# Editing a Nanobody Interface on PqqD, Residue by Residue

The most distinctive residue of this site is a glutamate: the only charged side chain that the target's strands bring to the interface, set among isoleucine, leucine, phenylalanine and threonine. A binder here must cover a largely nonpolar surface while giving that acid a suitable partner. The target is the pyrroloquinoline quinone biosynthesis protein PqqD, a small protein that binds the precursor peptide of the cofactor PQQ. The binder is a nanobody, a single antibody domain that makes contact mainly through three loops, CDR1 to CDR3.

Target sequence: MEELNTRLAQCYKKDDQLVSREIAGELILVPIRAHANELDSIFTLNETGAWIWEQLDGEKSLAEICSGLVSEFEVNTETAEQDLLEIIQNLEAIQAVVKV

Starting nanobody sequence: QVQLVESGGGLVQTGGSLRLSCAASGRTDGLFAVGWFRQAPGKEREFVSSILLRSDVTFYANSVKGRFTISRDNAKNTVYLQMNSLKAEDTAVYYCAATRRPLSSVFKPEEYDYWGQGTQVTVSS

Here is the predicted structure of the unmutated complex.
């Protein structure tokens, strides 16, 4: 398993093969070549996940995003780190983000 | 802890209608989505419909599109499934489920952490 400090120093950017739609602070992510009736291609992000998604610009490190998460949602650092790394792992697994 | 209780199941003739309710209680703050799943004898649990609780975005399995409508009453912490034009193949135990996960595939039962006990729907001709 990669060390926490090494993971948090990494930067990620959104893959350009997905479209996103924001509704009331939540996001729907769909691969460009999929259509809505392919349910296994549709992913949803709650308000926290959507906020994290918007931070993935290829320039902010995960550590910087984590600091923002702590202040924006008033959660403790350990919770923010766990949630962030879990979301990043899941986004990588569906090829929604790439490491820079 | 969240508790989910389904109600509204029963016996109905082909072409009839039923409305299922899923009442949530306990620590319901932060729930992201509620889904309906069903399981017929000898079959795996399958996705029916889901709703995102903040945006009211809805999803439907192809087998129920146009016949079932998911909705909710924010004031009552209750999600509904209106089932119209019922068919024999809709016979199943219907389960309500909820998730808090920030990234979710809302059609997969393994993404849901909280489950009701189920309500039987039987469609007869």
């Amino acid at each position: 398993m990669e060390e926490l400090n090494t993971r948090l120093a990494q930067c990620y950017k959104k893959d350009d093969q997905l479209v996103s739609r924001e509704i009331a602070g939540e996001l729907i992510l769909v691969p460009i070549r999929a259509h809505a009736n392919e349910l296994d291609s549709i992913f949803t992000l709650n308000e926290t996940g959507a906020w994290i998604w918007e931070q993935l610009d290829g320039e902010k490190s995960l550590a910087e995003i984590c600091s923002g998460l702590v202040s924006e949602f008033e959660v403790n650092t350990e919770t923010a780190e766990q949630d962030l790394l879990e979301i990043i792992q899941n986004l990588e697994a569906i090829q929604a983000v790439v490491k820079v | 802890q969240v508790q989910l209780v389904e109600s509204g199941g029963g016996l109905v003739q082909t072409g009839g209608s039923l409305r299922l309710s899923c009442a949530a209680s306990g620590r319901t703050d932060g729930l992201f989505a509620v889904g309906w799943f069903r399981q017929a004898p000898g079959k795996e649990r399958e996705f029916v419909s889901s709703i995102l609780l903040r945006s009211d975005v809805t999803f439907y399995a192809n087998s129920v599109k146009g016949r079932f409508t998911i909705s909710r009453d924010n004031a009552k912490n209750t999600v509904y499934l209106q089932m119209n034009s019922l068919k024999a193949e809709d016979t199943a135990v219907y389960y309500c489920a909820a998730t808090r996960r920030p990234l979710s595939s809302v059609f997969k039962p393994e993404e849901y952490d909280y489950w009701g006990q189920g309500t039987q729907v039987t469609v007869s001709s």

Both chains are numbered sequentially from their first residue, not by an antibody scheme. No experiment stands behind this account: its structures and its binding effects alike were computed, not measured.

The glutamate is the target's Glu26. In the starting model, the binder's Ser55 in CDR2 hydrogen-bonded to it, and Phe32 in CDR1 packed against it. Arg54 formed a salt bridge with the target's Glu47, on a neighboring helix. CDR3 ran beside the target's strand residues Phe43 to Leu45, with Leu103 reaching the helix residues Asn90 and Leu91. This design was the first running best, and each candidate below was compared with the running best of its moment.

## S55Y

The first candidate changed Ser55, in CDR2, to tyrosine. The serine packed on the target's Ile23 and hydrogen-bonded to Glu26.

Predicted affinity fell by a large margin, so Ser55 stayed. The model found no reliable placement for the variant, leaving no new contacts to read. A likely reason is size: tyrosine is much bulkier than the serine that fitted beside Glu26.

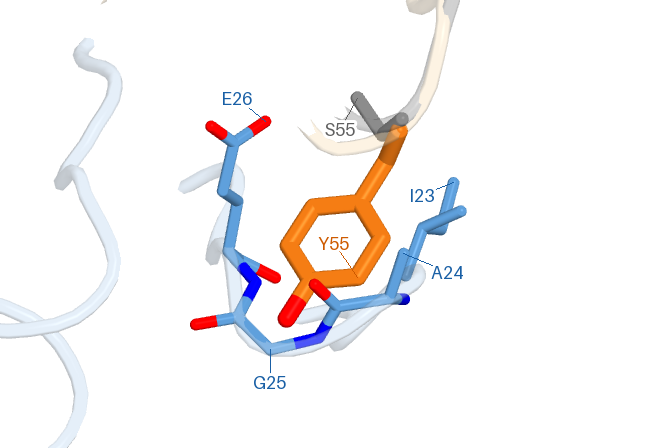
S55Y, with the new side chain (orange) laid onto the earlier design's pose over the old one (gray), near the target's Ile23, Ala24, Gly25 and Glu26 (blue). Here and below, any dashes link polar atoms that lie close in one sampled model; the text goes by what most predictions agree on, which may be fewer bonds.

## F32N

Here Phe32, in CDR1, became asparagine. The phenylalanine lay across the target's Glu26, Thr44, Leu45 and Asn46.

The calculation strongly disfavored the edit, and the running best was unchanged. Again no trustworthy pose emerged. Asparagine is smaller and polar, so it probably could not replace the broad nonpolar cover of the aromatic ring.

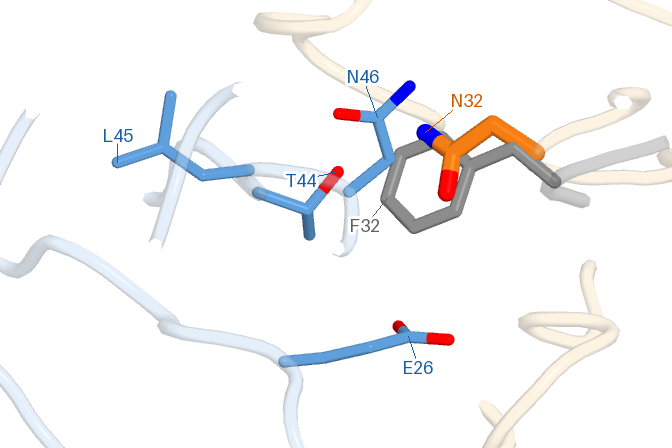
F32N, drawn with the target's Glu26, Thr44, Leu45 and Asn46.

## F107R

This candidate put arginine in place of Phe107, a CDR3 residue that packed on the target's Leu39.

It was predicted to bind far worse, and Phe107 was kept. The variant's placement was too uncertain to show what the arginine touched. The inference is one of polarity: a charged side chain is a poor substitute for an aromatic one against leucine.

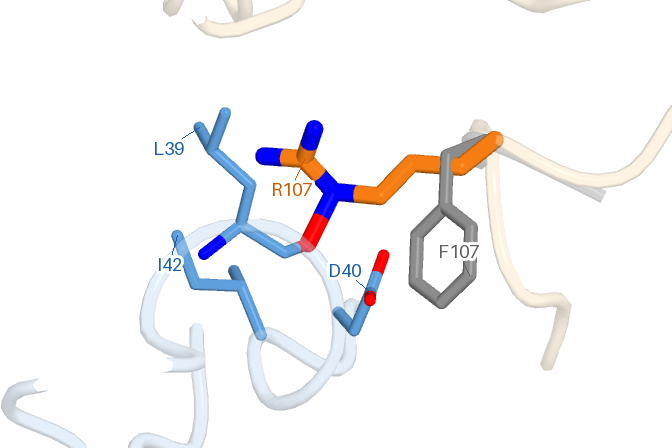
F107R, drawn with the target's Leu39, Asp40 and Ile42.

## S104V

Ser104, in the middle of CDR3, was changed to valine. The serine was joined to the target's Thr44 by hydrogen bonds involving its own backbone.

The predicted effect was positive, and V104 was carried forward into the running best. The backbone bonds to Thr44 remained, as expected when only a side chain changes. Elsewhere, the binder's Leu103 gained packing on the target's Ile94, while Arg54 lost its packing on Ala24. Valine's larger, nonpolar side chain may suit this position better, though it made no new listed contact of its own.

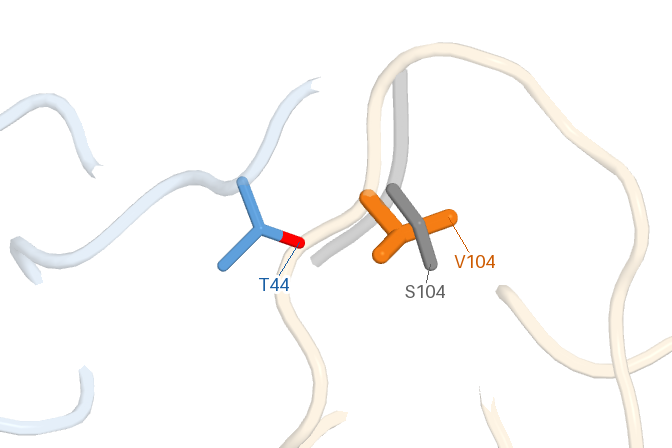
S104V, drawn with the target's Thr44.

## S55K and S105R

Two edits came together: Ser55 to lysine in CDR2, and Ser105 to arginine in CDR3. Ser55 packed on the target's Ile23 and hydrogen-bonded to Glu26; Ser105 packed on Phe43.

The pair was predicted to bind far worse, and neither edit was kept. Lys55 only grazed the target's Ala24, Gly25 and Glu26, while Arg105 still packed on Phe43. The binder's Arg54 gained a salt bridge with Glu26, but Phe32 lost its packing there and Phe47 lost Leu39. Lysine's positive charge did not make up for the lost serine hydrogen bond, perhaps because the side chain is too long for the spot. The share owed to S105R cannot be separated.

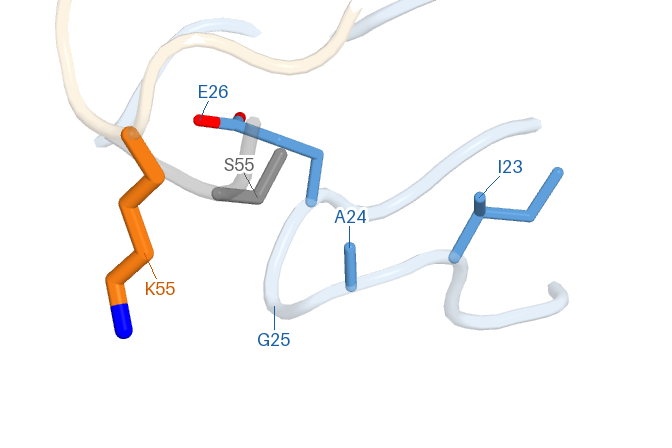
S55K, drawn with the target's Ile23, Ala24, Gly25 and Glu26.

## L52Q and P102L

This candidate also paired two edits: Leu52 to glutamine in CDR2, and Pro102 to leucine in CDR3. Leu52 packed on the target's Thr44. Pro102 packed on Ile87 and shared a backbone hydrogen bond with Asn46.

Together they were favored by the calculation, and both joined the running best. Gln52 kept Thr44 and added a hydrogen bond to Glu26. Leu102 kept its earlier contacts and also packed on Asn46 and Thr48. The binder's Val106 gained a backbone hydrogen bond with the target's Ile42 and packed on it. A polar side chain facing the acid and a larger nonpolar one facing the helix both make sense, but this result does not divide the gain between them.

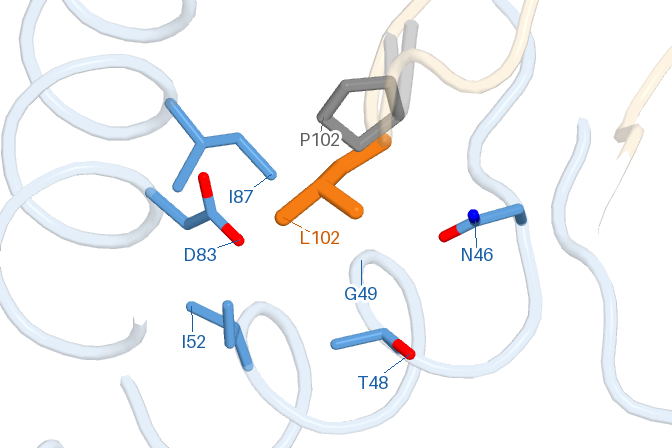
P102L, drawn with the target's Asn46, Thr48, Gly49, Ile52, Asp83 and Ile87.

## F59N

Phe59, in CDR2, was replaced by asparagine. The phenylalanine packed on the target's Ile42 and Thr44.

Predicted affinity dropped sharply, and the running best kept its phenylalanine. Asn59 held no lasting contact with the target, and the binder's Val106 lost both its packing on Ile42 and its backbone bond there. A small polar side chain probably left this nonpolar patch uncovered.

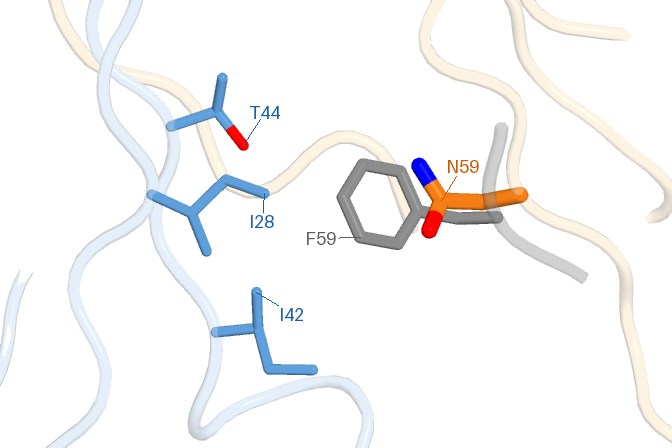
F59N, drawn with the target's Ile28, Ile42 and Thr44.

## E111D

Glu111, near the end of CDR3, was shortened to aspartate. The glutamate had no steady contact with the target.

This candidate was predicted to bind better, and D111 entered the running best. The aspartate did not touch the target either, and the one listed change was a loss, of Ser55 packing on Ile23. The contacts therefore do not explain the result.

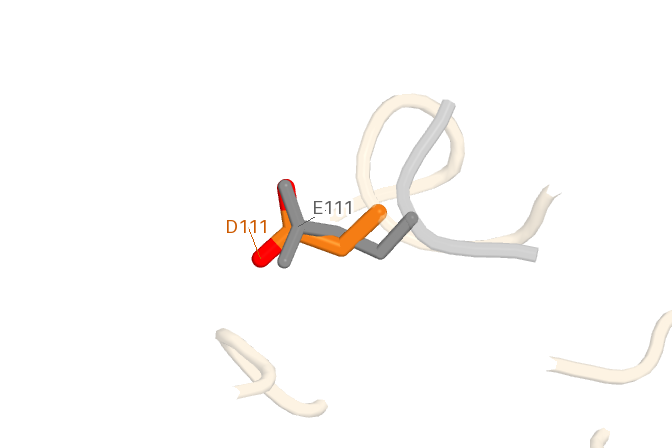
E111D, with no target residue close enough to be drawn.

## L102Y and S105Y

Two CDR3 residues became tyrosine at once. Leu102 packed on the target's Asn46, Thr48, Gly49 and Ile87 and shared a backbone hydrogen bond with Asn46; Ser105 packed on Phe43.

The calculation disfavored the pair heavily, and both original residues stayed. No dependable pose was obtained. Added bulk at one or both positions is a plausible cause, but the edits were not tested apart.

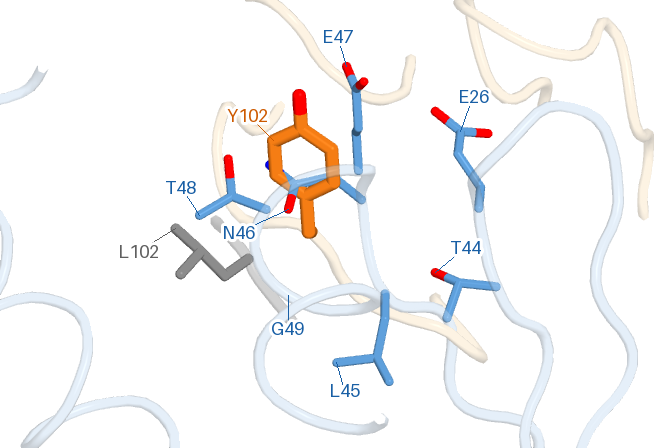
L102Y, laid onto the earlier design's pose, with the target's Glu26, Thr44, Leu45, Asn46, Glu47, Thr48 and Gly49.

## L102P

This edit returned position 102 to proline while leaving Gln52 in place. Leu102 had the same contacts as in the previous candidate.

The predicted effect was negative, so the leucine stayed. Pro102 kept the backbone bond with Asn46 and the packing on Ile87, but lost side-chain packing on Asn46, Thr48 and Gly49. With Gln52 present, leucine was thus favored over proline on its own account, plausibly because it covers more of the surface.

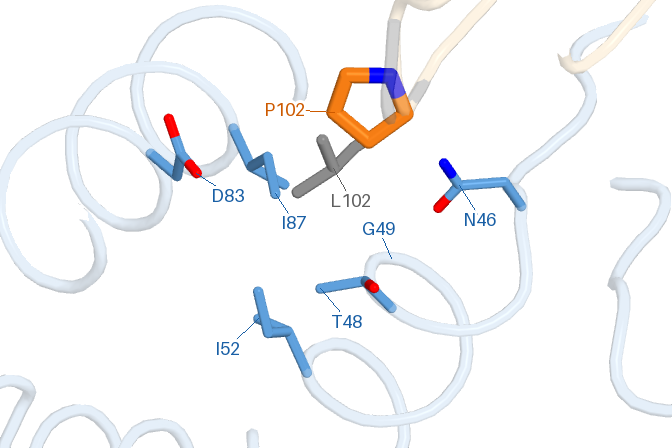
L102P, drawn with the target's Asn46, Thr48, Gly49, Ile52, Asp83 and Ile87.

## L103G

Leu103, in CDR3, was cut back to glycine. The leucine packed on the target's Leu45, Ile87, Asn90 and Leu91.

Binding was predicted to be far worse, and the running best stood. Gly103 merely brushed Leu45, Asn46 and Ile87, the binder's whole pose shifted, and the neighboring Leu102 lost Gly49 and Ile87. Removing a nonpolar side chain from this mostly nonpolar contact is the likely cause.

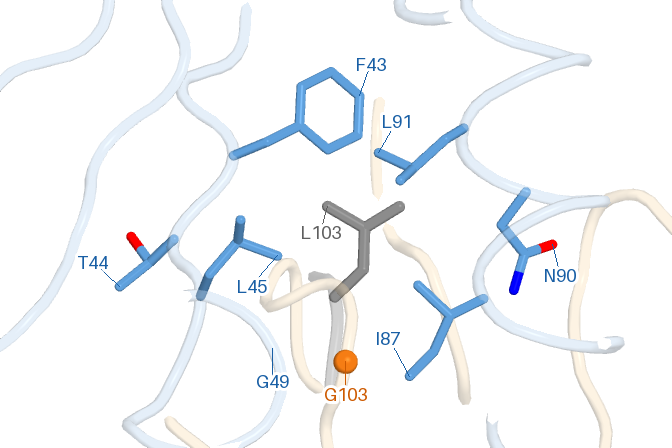
L103G, drawn with the target's Phe43, Thr44, Leu45, Gly49, Ile87, Asn90 and Leu91.

## V104G

Val104, an edit carried forward earlier, was changed to glycine. The valine shared a backbone hydrogen bond with the target's Thr44.

Predicted affinity fell steeply, and V104 remained. Gly104 kept that bond and even added another from its backbone to Thr44, yet Val106 lost its backbone bond with Ile42. Since the link to Thr44 survived, the missing side chain seems the likelier problem.

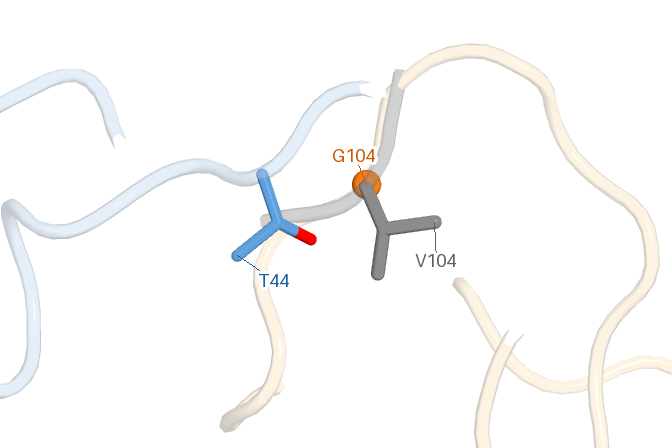
V104G, drawn with the target's Thr44.

## Q52L and L103G

This candidate combined a return to leucine at position 52 with glycine at 103. Gln52 hydrogen-bonded to the target's Glu26 and packed on Thr44; Leu103 packed on Leu45, Ile87, Asn90 and Leu91.

It was predicted to bind worse, and neither edit was adopted. Leu52 kept Thr44 but not the bond to Glu26, and Gly103 had only faint contacts. The fall was nevertheless milder than for L103G alone, so this comparison does not show that glutamine beats leucine at position 52.

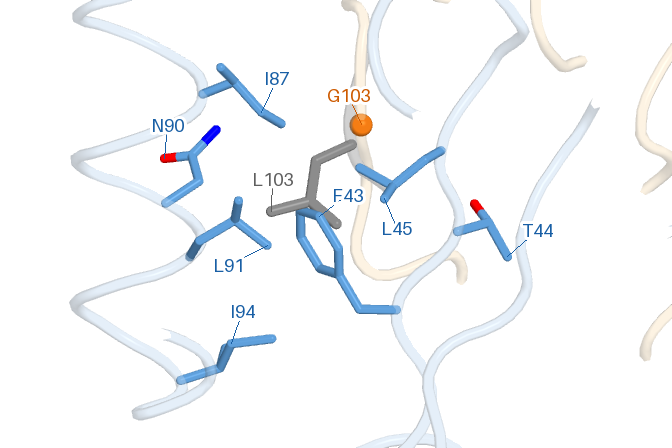
L103G, from the candidate that also carried Q52L, drawn with the target's Phe43, Thr44, Leu45, Ile87, Asn90, Leu91 and Ile94.

## L103I

Leu103 was next exchanged for isoleucine, a nonpolar side chain of the same size but different branching. The leucine's contacts were those just described.

The calculation disfavored the swap, though less severely than glycine alone, and Leu103 stayed. Ile103 kept every contact and added Phe43, so the contacts do not explain the decline. A poorer fit of the branched shape is possible.

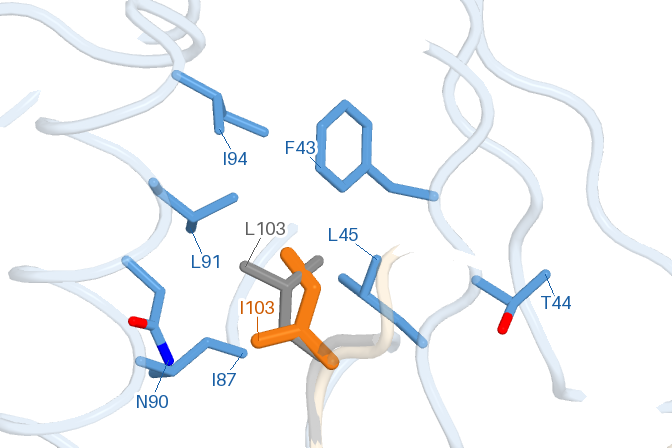
L103I, drawn with the target's Phe43, Thr44, Leu45, Ile87, Asn90, Leu91 and Ile94.

## R100W

Arg100, early in CDR3, became tryptophan. The arginine made only passing contact with the target's Asn46.

Predicted affinity was essentially unchanged, and the running best kept its arginine. Trp100 touched Asn46 just as lightly, which fits a position with little part in the interface.

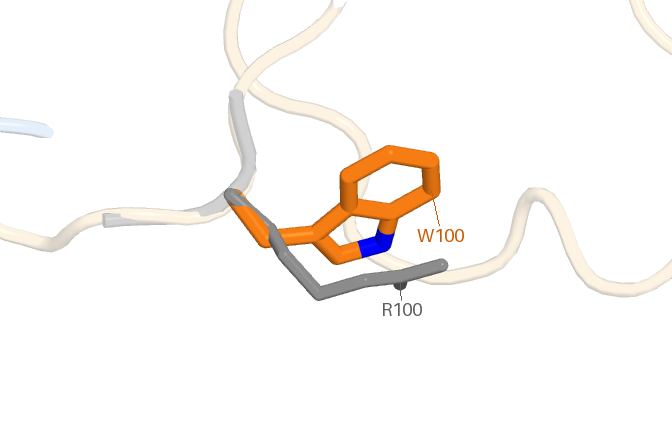
R100W, with no target residue close enough to be drawn.

## F32I

Phe32 was changed again, this time to isoleucine. The phenylalanine packed on the target's Glu26, Thr44, Leu45 and Asn46.

The candidate was predicted to bind worse, and Phe32 was retained. Ile32 packed on Asn46 alone, while the binder's Phe107 lost Leu39 and Val106 lost Thr44. Isoleucine is nonpolar but smaller than phenylalanine and lacks its ring, which may be why it covered less.

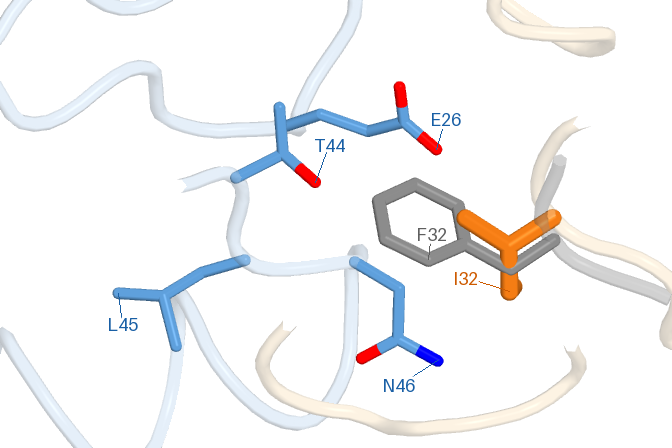
F32I, drawn with the target's Glu26, Thr44, Leu45 and Asn46.

## The Best Design

The overall best was the design carrying L52Q, P102L, S104V and E111D. It was predicted to bind far better than the starting nanobody, with a confidently modelled interface.

Final nanobody sequence: QVQLVESGGGLVQTGGSLRLSCAASGRTDGLFAVGWFRQAPGKEREFVSSIQLRSDVTFYANSVKGRFTISRDNAKNTVYLQMNSLKAEDTAVYYCAATRRLLVSVFKPEDYDYWGQGTQVTVSS

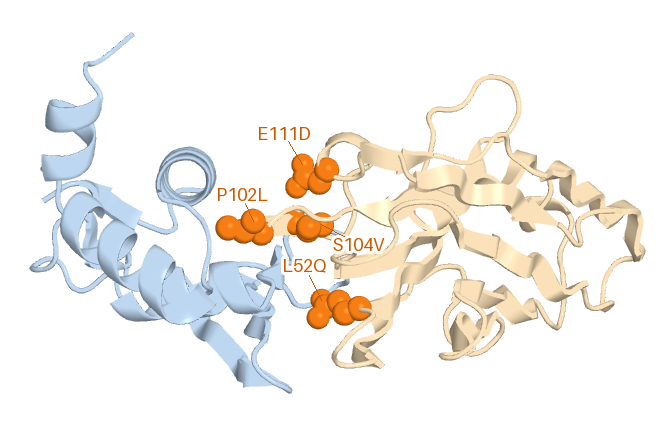
The whole final complex, with the target in pale blue, the binder in pale orange, and the side chains that differ from the start as orange spheres.

## What This Target Wants from a Binder

The predictions favor a binder that lays nonpolar side chains over the target's strands and nearby helix while meeting Glu26 with small or neutral polar groups. Phenylalanine was favored at position 32, over both isoleucine and asparagine. At positions 59 and 107 it was favored over the one polar or charged replacement tried at each.

In CDR3, position 103 calls for leucine: glycine loses the contact, and even isoleucine was disfavored. Position 102 favors leucine over proline, with wider packing around Asn46 to Gly49. Position 104 favors valine over serine and glycine, although the backbone bonding to Thr44 was available to all three.

Beside Glu26, position 55 favors serine; tyrosine failed in the predictions alone, and lysine failed alongside another edit. Gln52 offers Glu26 a hydrogen bond, but its own benefit remains unproven. Large replacements at position 105 appeared only in disfavored pairs, so caution there is reasonable but not established. Position 100 seems tolerant, and the predicted gain from Asp111 has no explanation in the contacts. Above all, the predictions advise against trimming or charging the nonpolar core, and against crowding the serine beside Glu26.